# Minibinder design against a CesT family protein

The target was a Tir chaperone protein (CesT) family protein from Verrucomicrobiaceae.

Target sequence: MNFISPPSTSLREALAVFCDEVGLSVPEPKPNGVYALWLEDHELRFSLQKNAQVILLGVIGRVDDLVARRQTSSQHLLTSCLTLHAARFSKLSGEEILSLEPETDELILWRSLAEQDLSIPTFLQAAEALVNELEFWKNWLTQS

Starting binder sequence: MSKEELAEEAIEIISKVLGISKEDAEEYVRRQRQAFGGAAYFFFALLIKIDEMKKEGVGDDEIPEKLAEYAEEIEEEYLEN

Folding the sequences together gives this model.
């Protein structure tokens, strides 16, 4: 009997299920292959990279907007965020990484999922975890 | 510790915590350095401190407060200007 590995789900197929679950249509990918969509007030981006990694990314907010809102400096904002991220790092169930998008000056969360591990359940779990983490960060950063 | 030493230690810790290869942890560290500049080393120092506290037997419930105290102590070292 030959071993037949089950085929992995494509990013588009997994995204279609996610969009259906949350009441959205699958967007057309941008020319660079990125799928971008809005779930409520969350901007989400999904892509397959050349190294066979699926990237899930969410936008927390623009640094200059957050600096103004919190009446702080960009450096103090960033060190505050990195301190909280470090404190939560060893307890995170997901693998979301806090980062900064330099071209847009956006504070972002992202994670990767190997294409070979991409399935409907693993994608939905990763997407849900990303959205939950975005909600945490936005709520924390908007508190006064 | 030097910036190179912080990055090297952080790679080991990140690989362990996230369960990823050292190669992938190196890429993570590289991306953090590009995104955050000097503040990346602040984050690496915090990860190293957490690892040290765990090795010393500090309970998980005490780590956040002790980390916050440490973060305040070293923040000035890593602030730009």
């Amino acid at each position: 009997m030959n071993f037949i590995s089950p085929p992995s789900t494509s990013l588009r197929e997994a995204l279609a299920v996610f969009c259906d679950e949350v009441g959205l249509s699958v967007p057309e990918p941008k020319p660079n292959g990125v799928y971008a969509l809005w779930l409520e007030d969350h901007e989400l981006r999904f892509s397959l990279q050349k190294n066979a990694q699926v990237i899930l990314l969410g936008v927390i907010g623009r640094v200059d907007d957050l600096v103004a809102r919190r009446q702080t400096s960009s450096q103090h904002l960033l060190t505050s965020c990195l301190t909280l991220h470090a404190a939560r790092f060893s307890k995170l169930s997901g693998e979301e990484i806090l980062s900064l998008e330099p071209e847009t000056d956006e504070l972002i969360l992202w994670r990767s999922l190997a294409e070979q591990d991409l399935s409907i359940p693993t994608f939905l779990q990763a997407a849900e975890a990303l959205v939950n983490e975005l909600e945490f960060w936005k709520n924390w950063l908007t508190q006064s | 510790m030097s910036k190179e030493e912080l990055a090297e230690e952080a790679i080991e810790i990140i690989s362990k915590v996230l369960g990823i290869s050292k190669e992938d942890a190196e890429e993570y560290v590289r991306r953090q350095r590009q995104a955050f500049g000097g503040a990346a080393y602040f984050f690496f120092a915090l990860l190293i401190k957490i690892d040290e506290m765990k090795k010393e037997g500090v309970g998980d419930d005490e780590i956040p407060e002790k980390l916050a105290e440490y973060a305040e102590e070293i923040e000035e070292e890593y602030l730009e200007n």

Every structure and outcome here reflects how a structure prediction model saw the interface, and none was measured in a lab.

## The central contacts of binder helices 2 and 3

F42T scored far below the starting design. Phe42, on binder helix 3, had rested against Thr79 and Leu82 of a target helix, whereas threonine only grazed Thr79. Two hydrogen bonds also disappeared, from binder Gln32 to the backbone of target Leu98 and from binder Glu75 to target Thr79, while one formed between binder Lys54 and target Ser90. A short polar side chain probably could not cover the surface that the ring had buried. The starting design remained the incumbent.

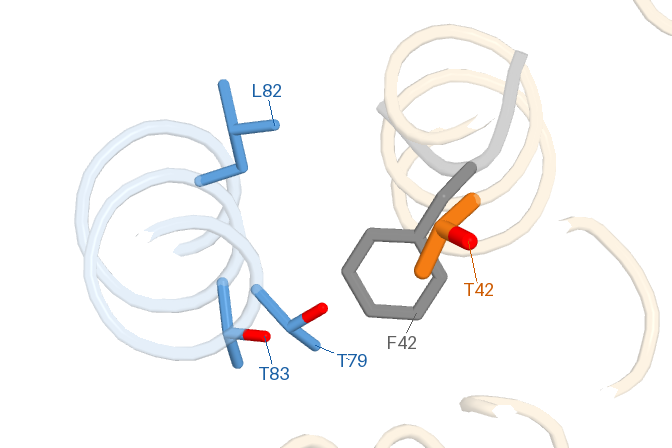
F42T beside target Thr79, Leu82 and Thr83, with the old side chain in gray, the new one in orange and target residues in blue. The close-ups each come from a single predicted structure, whose polar contacts are dashed; some don't hold up in repeat predictions, and the text doesn't count them.

The double mutation F36D/K54M was predicted to bind far worse than the incumbent. Phe36, on binder helix 2, had sat among target Leu78, Leu82, Leu98, Ser99 and Leu100, where a helix meets a strand. Binder Lys54 had only skimmed target Ser90. The variant could not be placed reliably on the target, so its new contacts were unknown. A charge among four leucines was the likelier problem, although this variant alone could not separate the two mutations.

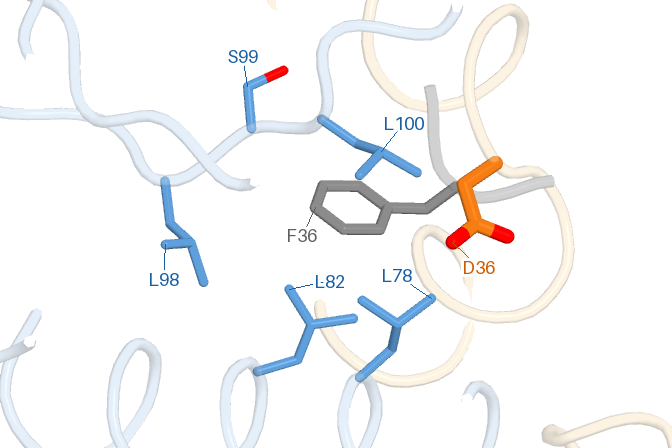
F36D laid onto the incumbent's pose, with target Leu78, Leu82, Leu98, Ser99 and Leu100.

Y28S scored below the incumbent. The tyrosine on binder helix 2 had leaned on Ile97 in a target strand, and serine kept no consistent contact with the target. Serine retains a hydroxyl but lacks the ring, which suggested that reach and nonpolar surface were what this position supplied.

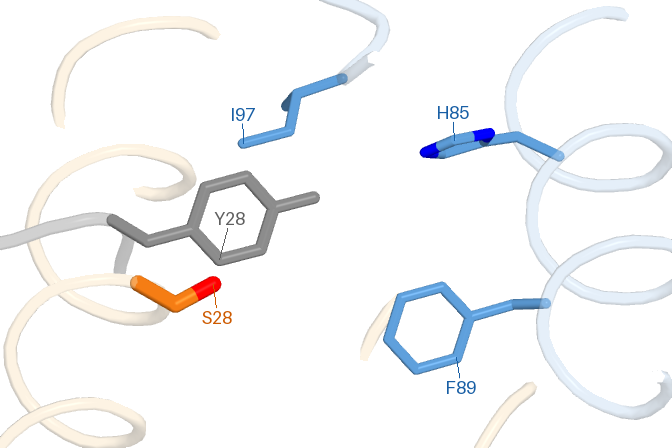
Y28S with target His85, Phe89 and Ile97.

F36D on its own scored far below the incumbent. Again no dependable binding arrangement emerged, so this mutation was enough to disrupt the modelled complex without K54M. Aspartate is costly to strip of water, and the target's leucine-lined pocket presumably offered it little in return for the lost aromatic packing.

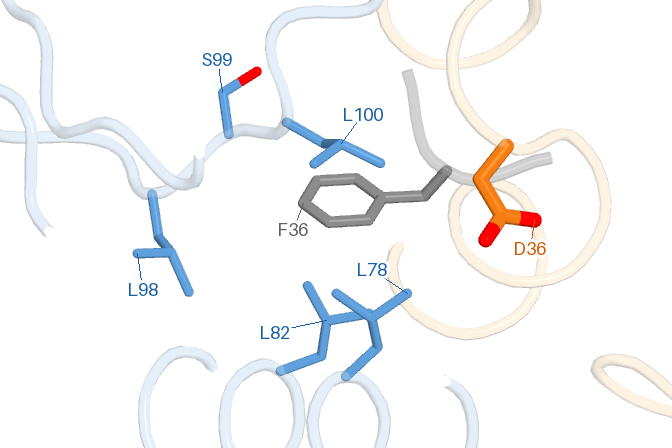
F36D among target Leu78, Leu82, Leu98, Ser99 and Leu100.

With L46H, the binder was predicted to bind far worse. Leu46 on helix 3 had lain against target Thr83 and Ala86, and with histidine the binder's position became uncertain. An alanine lets a neighboring helix approach closely, and a flat, polar imidazole may have suited that snug spot less well than leucine did.

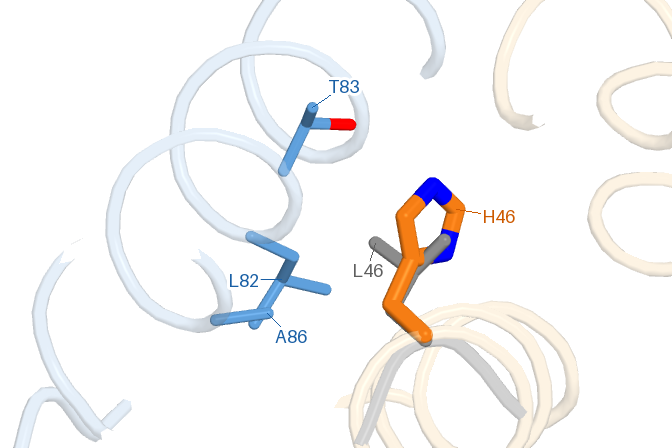
L46H next to target Leu82, Thr83 and Ala86.

The F43Q variant also scored far below the incumbent. Binder Phe43 had covered Leu82, His85 and Ala86 along one face of the target helix. No reliable complex was obtained with glutamine, whose flexible amide was probably a poor substitute for a broad hydrophobic ring. None of these mutations was carried forward.

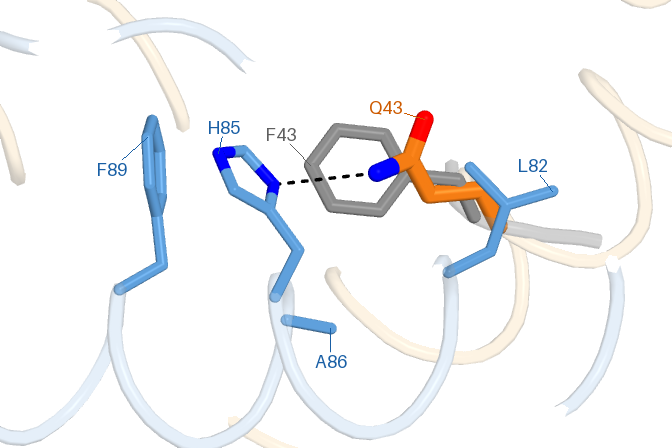
F43Q with target Leu82, His85, Ala86 and Phe89.

## The flanks and the junction of helices 2 and 3

L67Y/L79F was predicted to bind worse than the incumbent. On binder helix 4, Leu67 had contacted target Ala86 and Ala87. Tyrosine instead met Thr83 and Ala87 and formed a hydrogen bond to the Thr83 backbone. In the binder's terminal loop, Phe79 kept the leucine's contact with target Gln75 but not with His76, and elsewhere binder Phe42 lost target Leu82. The added hydrogen bond apparently did not make up for the altered packing, though neither mutation could be blamed individually.

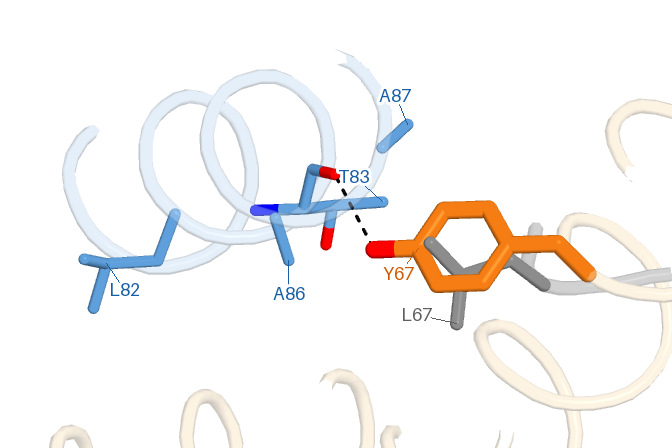
L67Y near target Leu82, Thr83, Ala86 and Ala87.

A35L scored below the incumbent. The alanine on binder helix 2 had touched target Leu100, but leucine contacted Pro102 instead, and binder Gln32 lost its hydrogen bond to the backbone of target Leu98. The extra bulk may have kept helix 2 from settling against the strand.

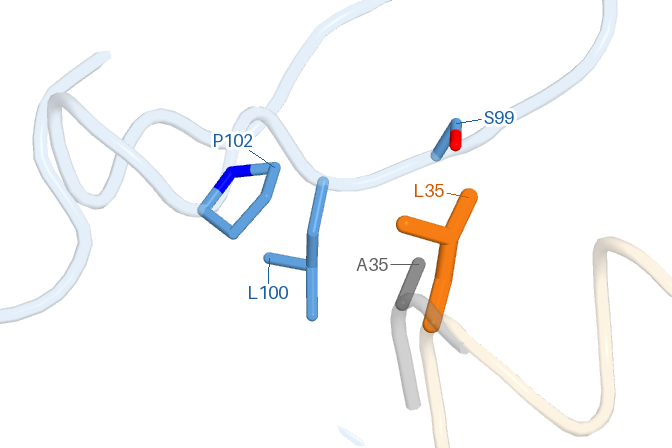
A35L with target Ser99, Leu100 and Pro102.

G38P scored above the incumbent and took its place. Neither glycine nor proline at this position, near the start of binder helix 3, made lasting contact with the target. The gains appeared elsewhere: binder Val17 met target Ser90, binder Leu18 met target Gly94, and binder Lys54 formed a hydrogen bond to Ser90. Proline restricts the backbone and is often well tolerated in a helix's first turn, so it may have helped indirectly by steadying the binder's helices. Subsequent variants all carried G38P.

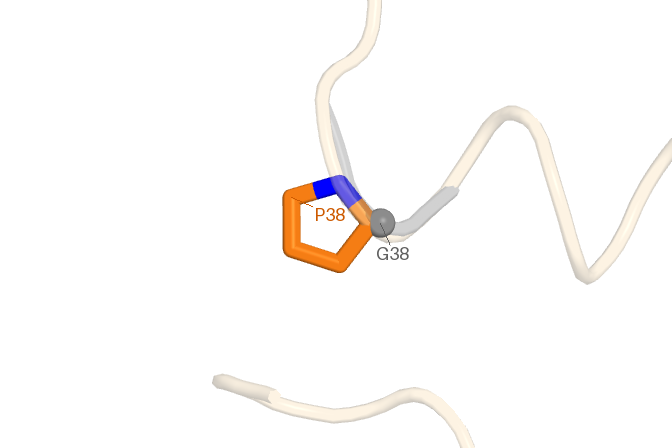
G38P on the binder, with no target residue near enough to be drawn.

## Helix 4, the terminal loop and neighboring helix 3 positions

Together, L67W/E75N scored far below the new incumbent. Binder Leu67 had fitted against target Ala86 and Ala87, while binder Glu75 had hydrogen-bonded to target His76 and Thr79. The variant had no trustworthy placement from which to read contacts. Crowding by a large ring at position 67 would fit both this result and the earlier tyrosine variant, but each included a second mutation.

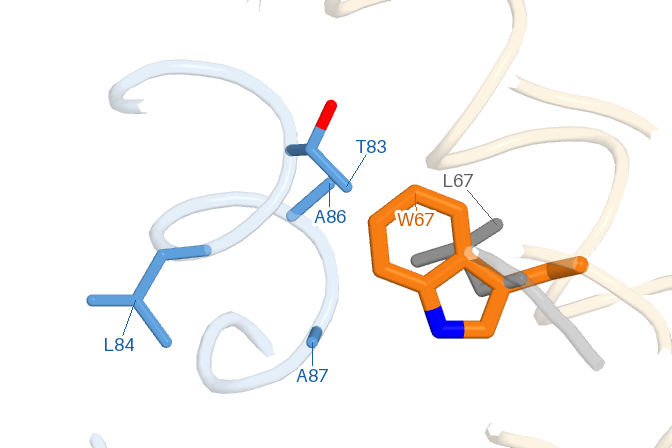
L67W laid onto the incumbent's pose, with target Thr83, Leu84, Ala86 and Ala87.

The I50A/Y70F variant was predicted to bind worse. Trimming Ile50 on binder helix 3 left only a faint contact with target Ala86, and binder position 70 had no persistent target contact with either ring. Binder Tyr28 traded target Phe89 for Trp110, binder Phe43 also lost Phe89, and binder Leu18 left target Gly94. Meanwhile, binder Gln32 gained a hydrogen bond to target Ser99, and binder Ala35 gained contact with target Leu100. Losing the isoleucine's bulk plausibly shifted the interface, although an effect of Y70F could not be excluded.

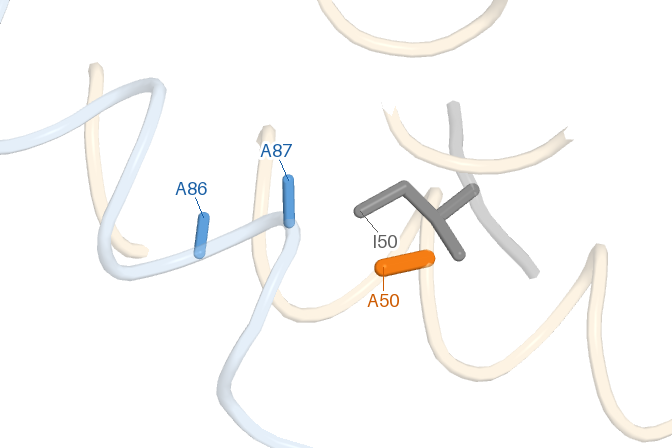
I50A opposite target Ala86 and Ala87.

L79A scored below the incumbent. Both leucine and alanine in the binder's terminal loop touched target Gln75, so the contacts did not explain the drop.

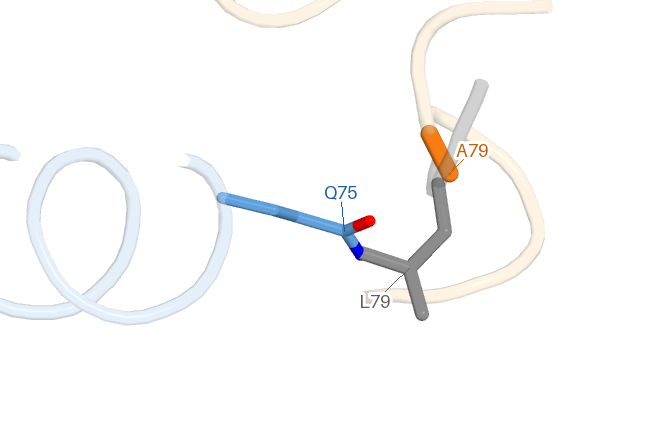
L79A beside target Gln75.

With E75L, the design was predicted to bind far worse. Leucine still lay against target Thr79 but could not make the glutamate's hydrogen bonds to His76 and Thr79. More distant contacts went too: binder Leu18 with target Gly94, binder Phe43 with target Phe89, and the hydrogen bond from binder Lys54 to target Ser90. The cost could have come from the missing polar contacts or from a branched side chain nudging the binder out of position.

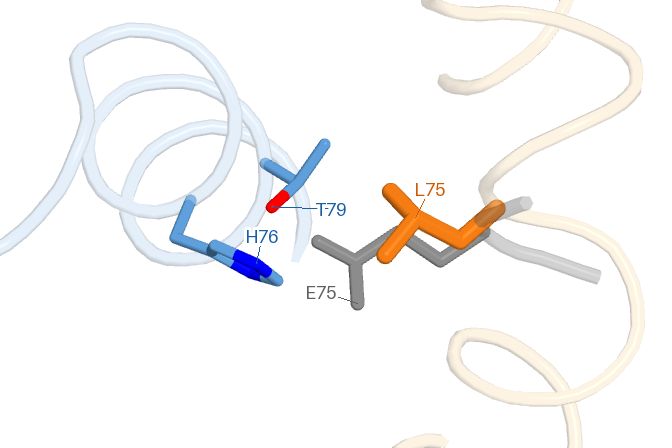
E75L with target His76 and Thr79.

A39L/E75A was predicted to bind better and became the incumbent. On binder helix 3, Ala39 had only brushed target Leu82, whereas leucine reached Leu78 in the same hydrophobic patch. Binder Ala75 gave up the hydrogen bonds to target His76 and Thr79 and held no regular target contact, so those bonds were dispensable in this combination. The new leucine packing may have outweighed their loss, or alanine may have fitted position 75 more easily than leucine had. Neither mutation was tested alone, and both were carried forward with G38P.

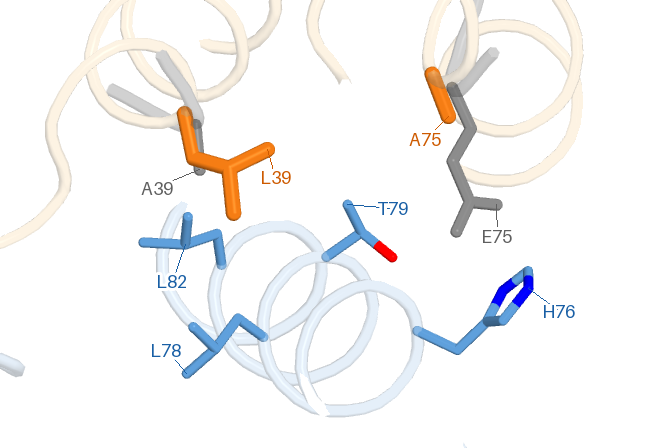
A39L/E75A with target His76, Leu78, Thr79 and Leu82.

L79A, repeated on this background, scored about level with the incumbent, which was retained. The binder's contact with target Gln75 dwindled to a light touch at no evident cost. The same mutation had been unfavorable earlier, which suggested that the value of this loop residue depended on the rest of the interface.

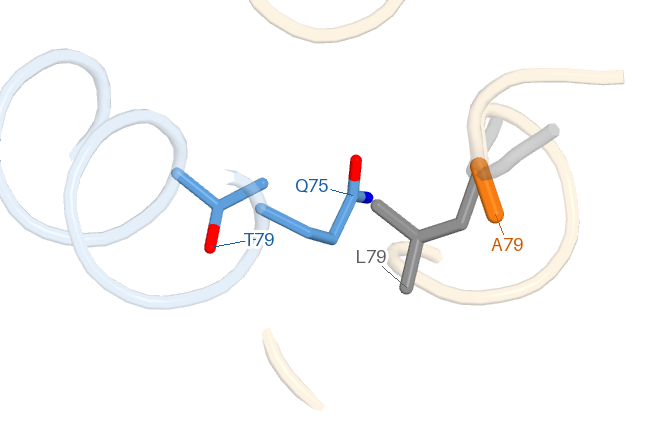
L79A near target Gln75 and Thr79.

## The strand-facing side and the aromatic core

Y28F was predicted to bind about as well as the incumbent and was not adopted. Phenylalanine preserved the binder tyrosine's contacts with target Phe89 and Ile97. Taken with Y28S, this pointed to the ring as the useful part of the side chain, with little contribution from the hydroxyl.

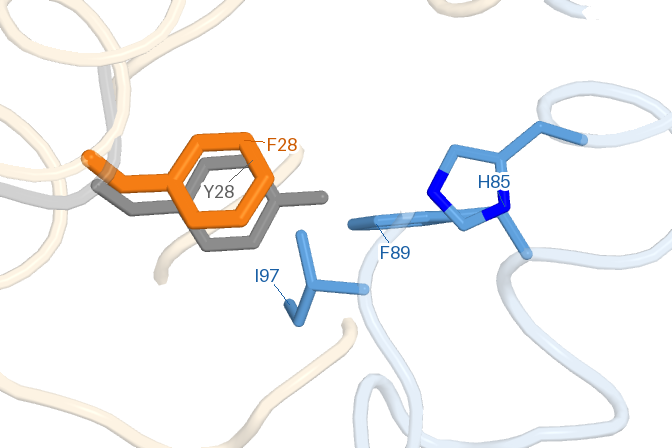
Y28F with target His85, Phe89 and Ile97.

The A35E/F43E pair scored far below the incumbent. Binder Ala35 had been in marginal contact with target Ser99 and Leu100, and glutamate hydrogen-bonded to Ser99 and the Leu100 backbone while packing against Leu100. Binder Glu43, however, kept only target Leu82, losing His85 and Ala86, and binder Val17 came away from target Phe89. Given the F43Q result, replacing the ring with a polar group was the likely main cause, although the two mutations were not separated.

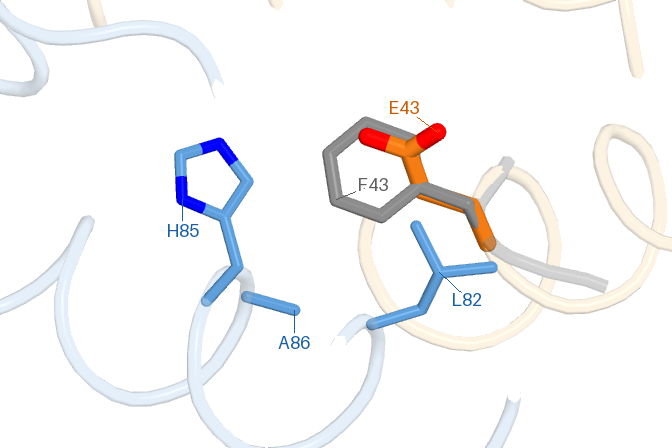
F43E against target Leu82, His85 and Ala86.

## The whole interface

The best design overall was G38P/A39L/E75A. It scored far above the starting design, and its interface was predicted with confidence.

Final binder sequence: MSKEELAEEAIEIISKVLGISKEDAEEYVRRQRQAFGPLAYFFFALLIKIDEMKKEGVGDDEIPEKLAEYAEEIAEEYLEN

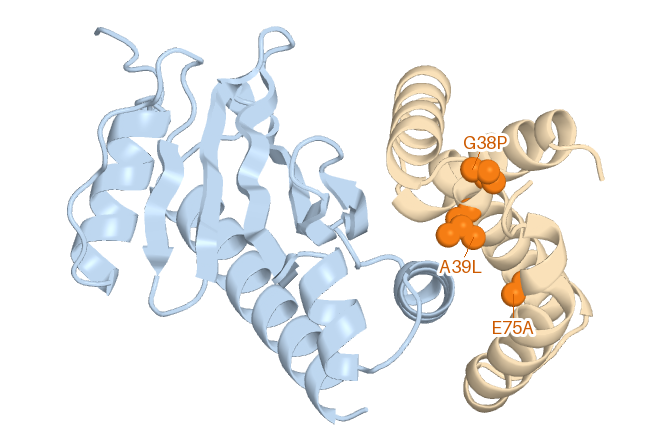
The whole final complex, with the target in pale blue, the binder in pale orange and the side chains of G38P/A39L/E75A as orange spheres.

The predictions favored a continuous hydrophobic face over the target helix from Leu78 to Phe89 and the adjoining strand from Ile97 to Leu100. Three binder rings appeared to carry it: Phe36 in the target's leucine pocket, Phe42 on target Thr79 and Leu82, and Phe43 on target Leu82, His85 and Ala86. The binder's aliphatic Leu46, Leu47, Ile50 and Leu67 surrounded target Ala86, while its Ile14, Val17 and Leu18 gathered around target Phe89. At binder position 28, either tyrosine or phenylalanine served.

Around that core, the predictions preferred proline at binder position 38, and leucine at 39 combined with alanine at 75. They disfavored leucine at 35 or 75, serine at 28, and the double mutants with alanine at 50 or a large ring at 67. Extra hydrogen bonds did not rescue variants that had lost core packing. The clearest thing to avoid, as modelled, was a polar or charged side chain at binder position 36, 42, 43 or 46.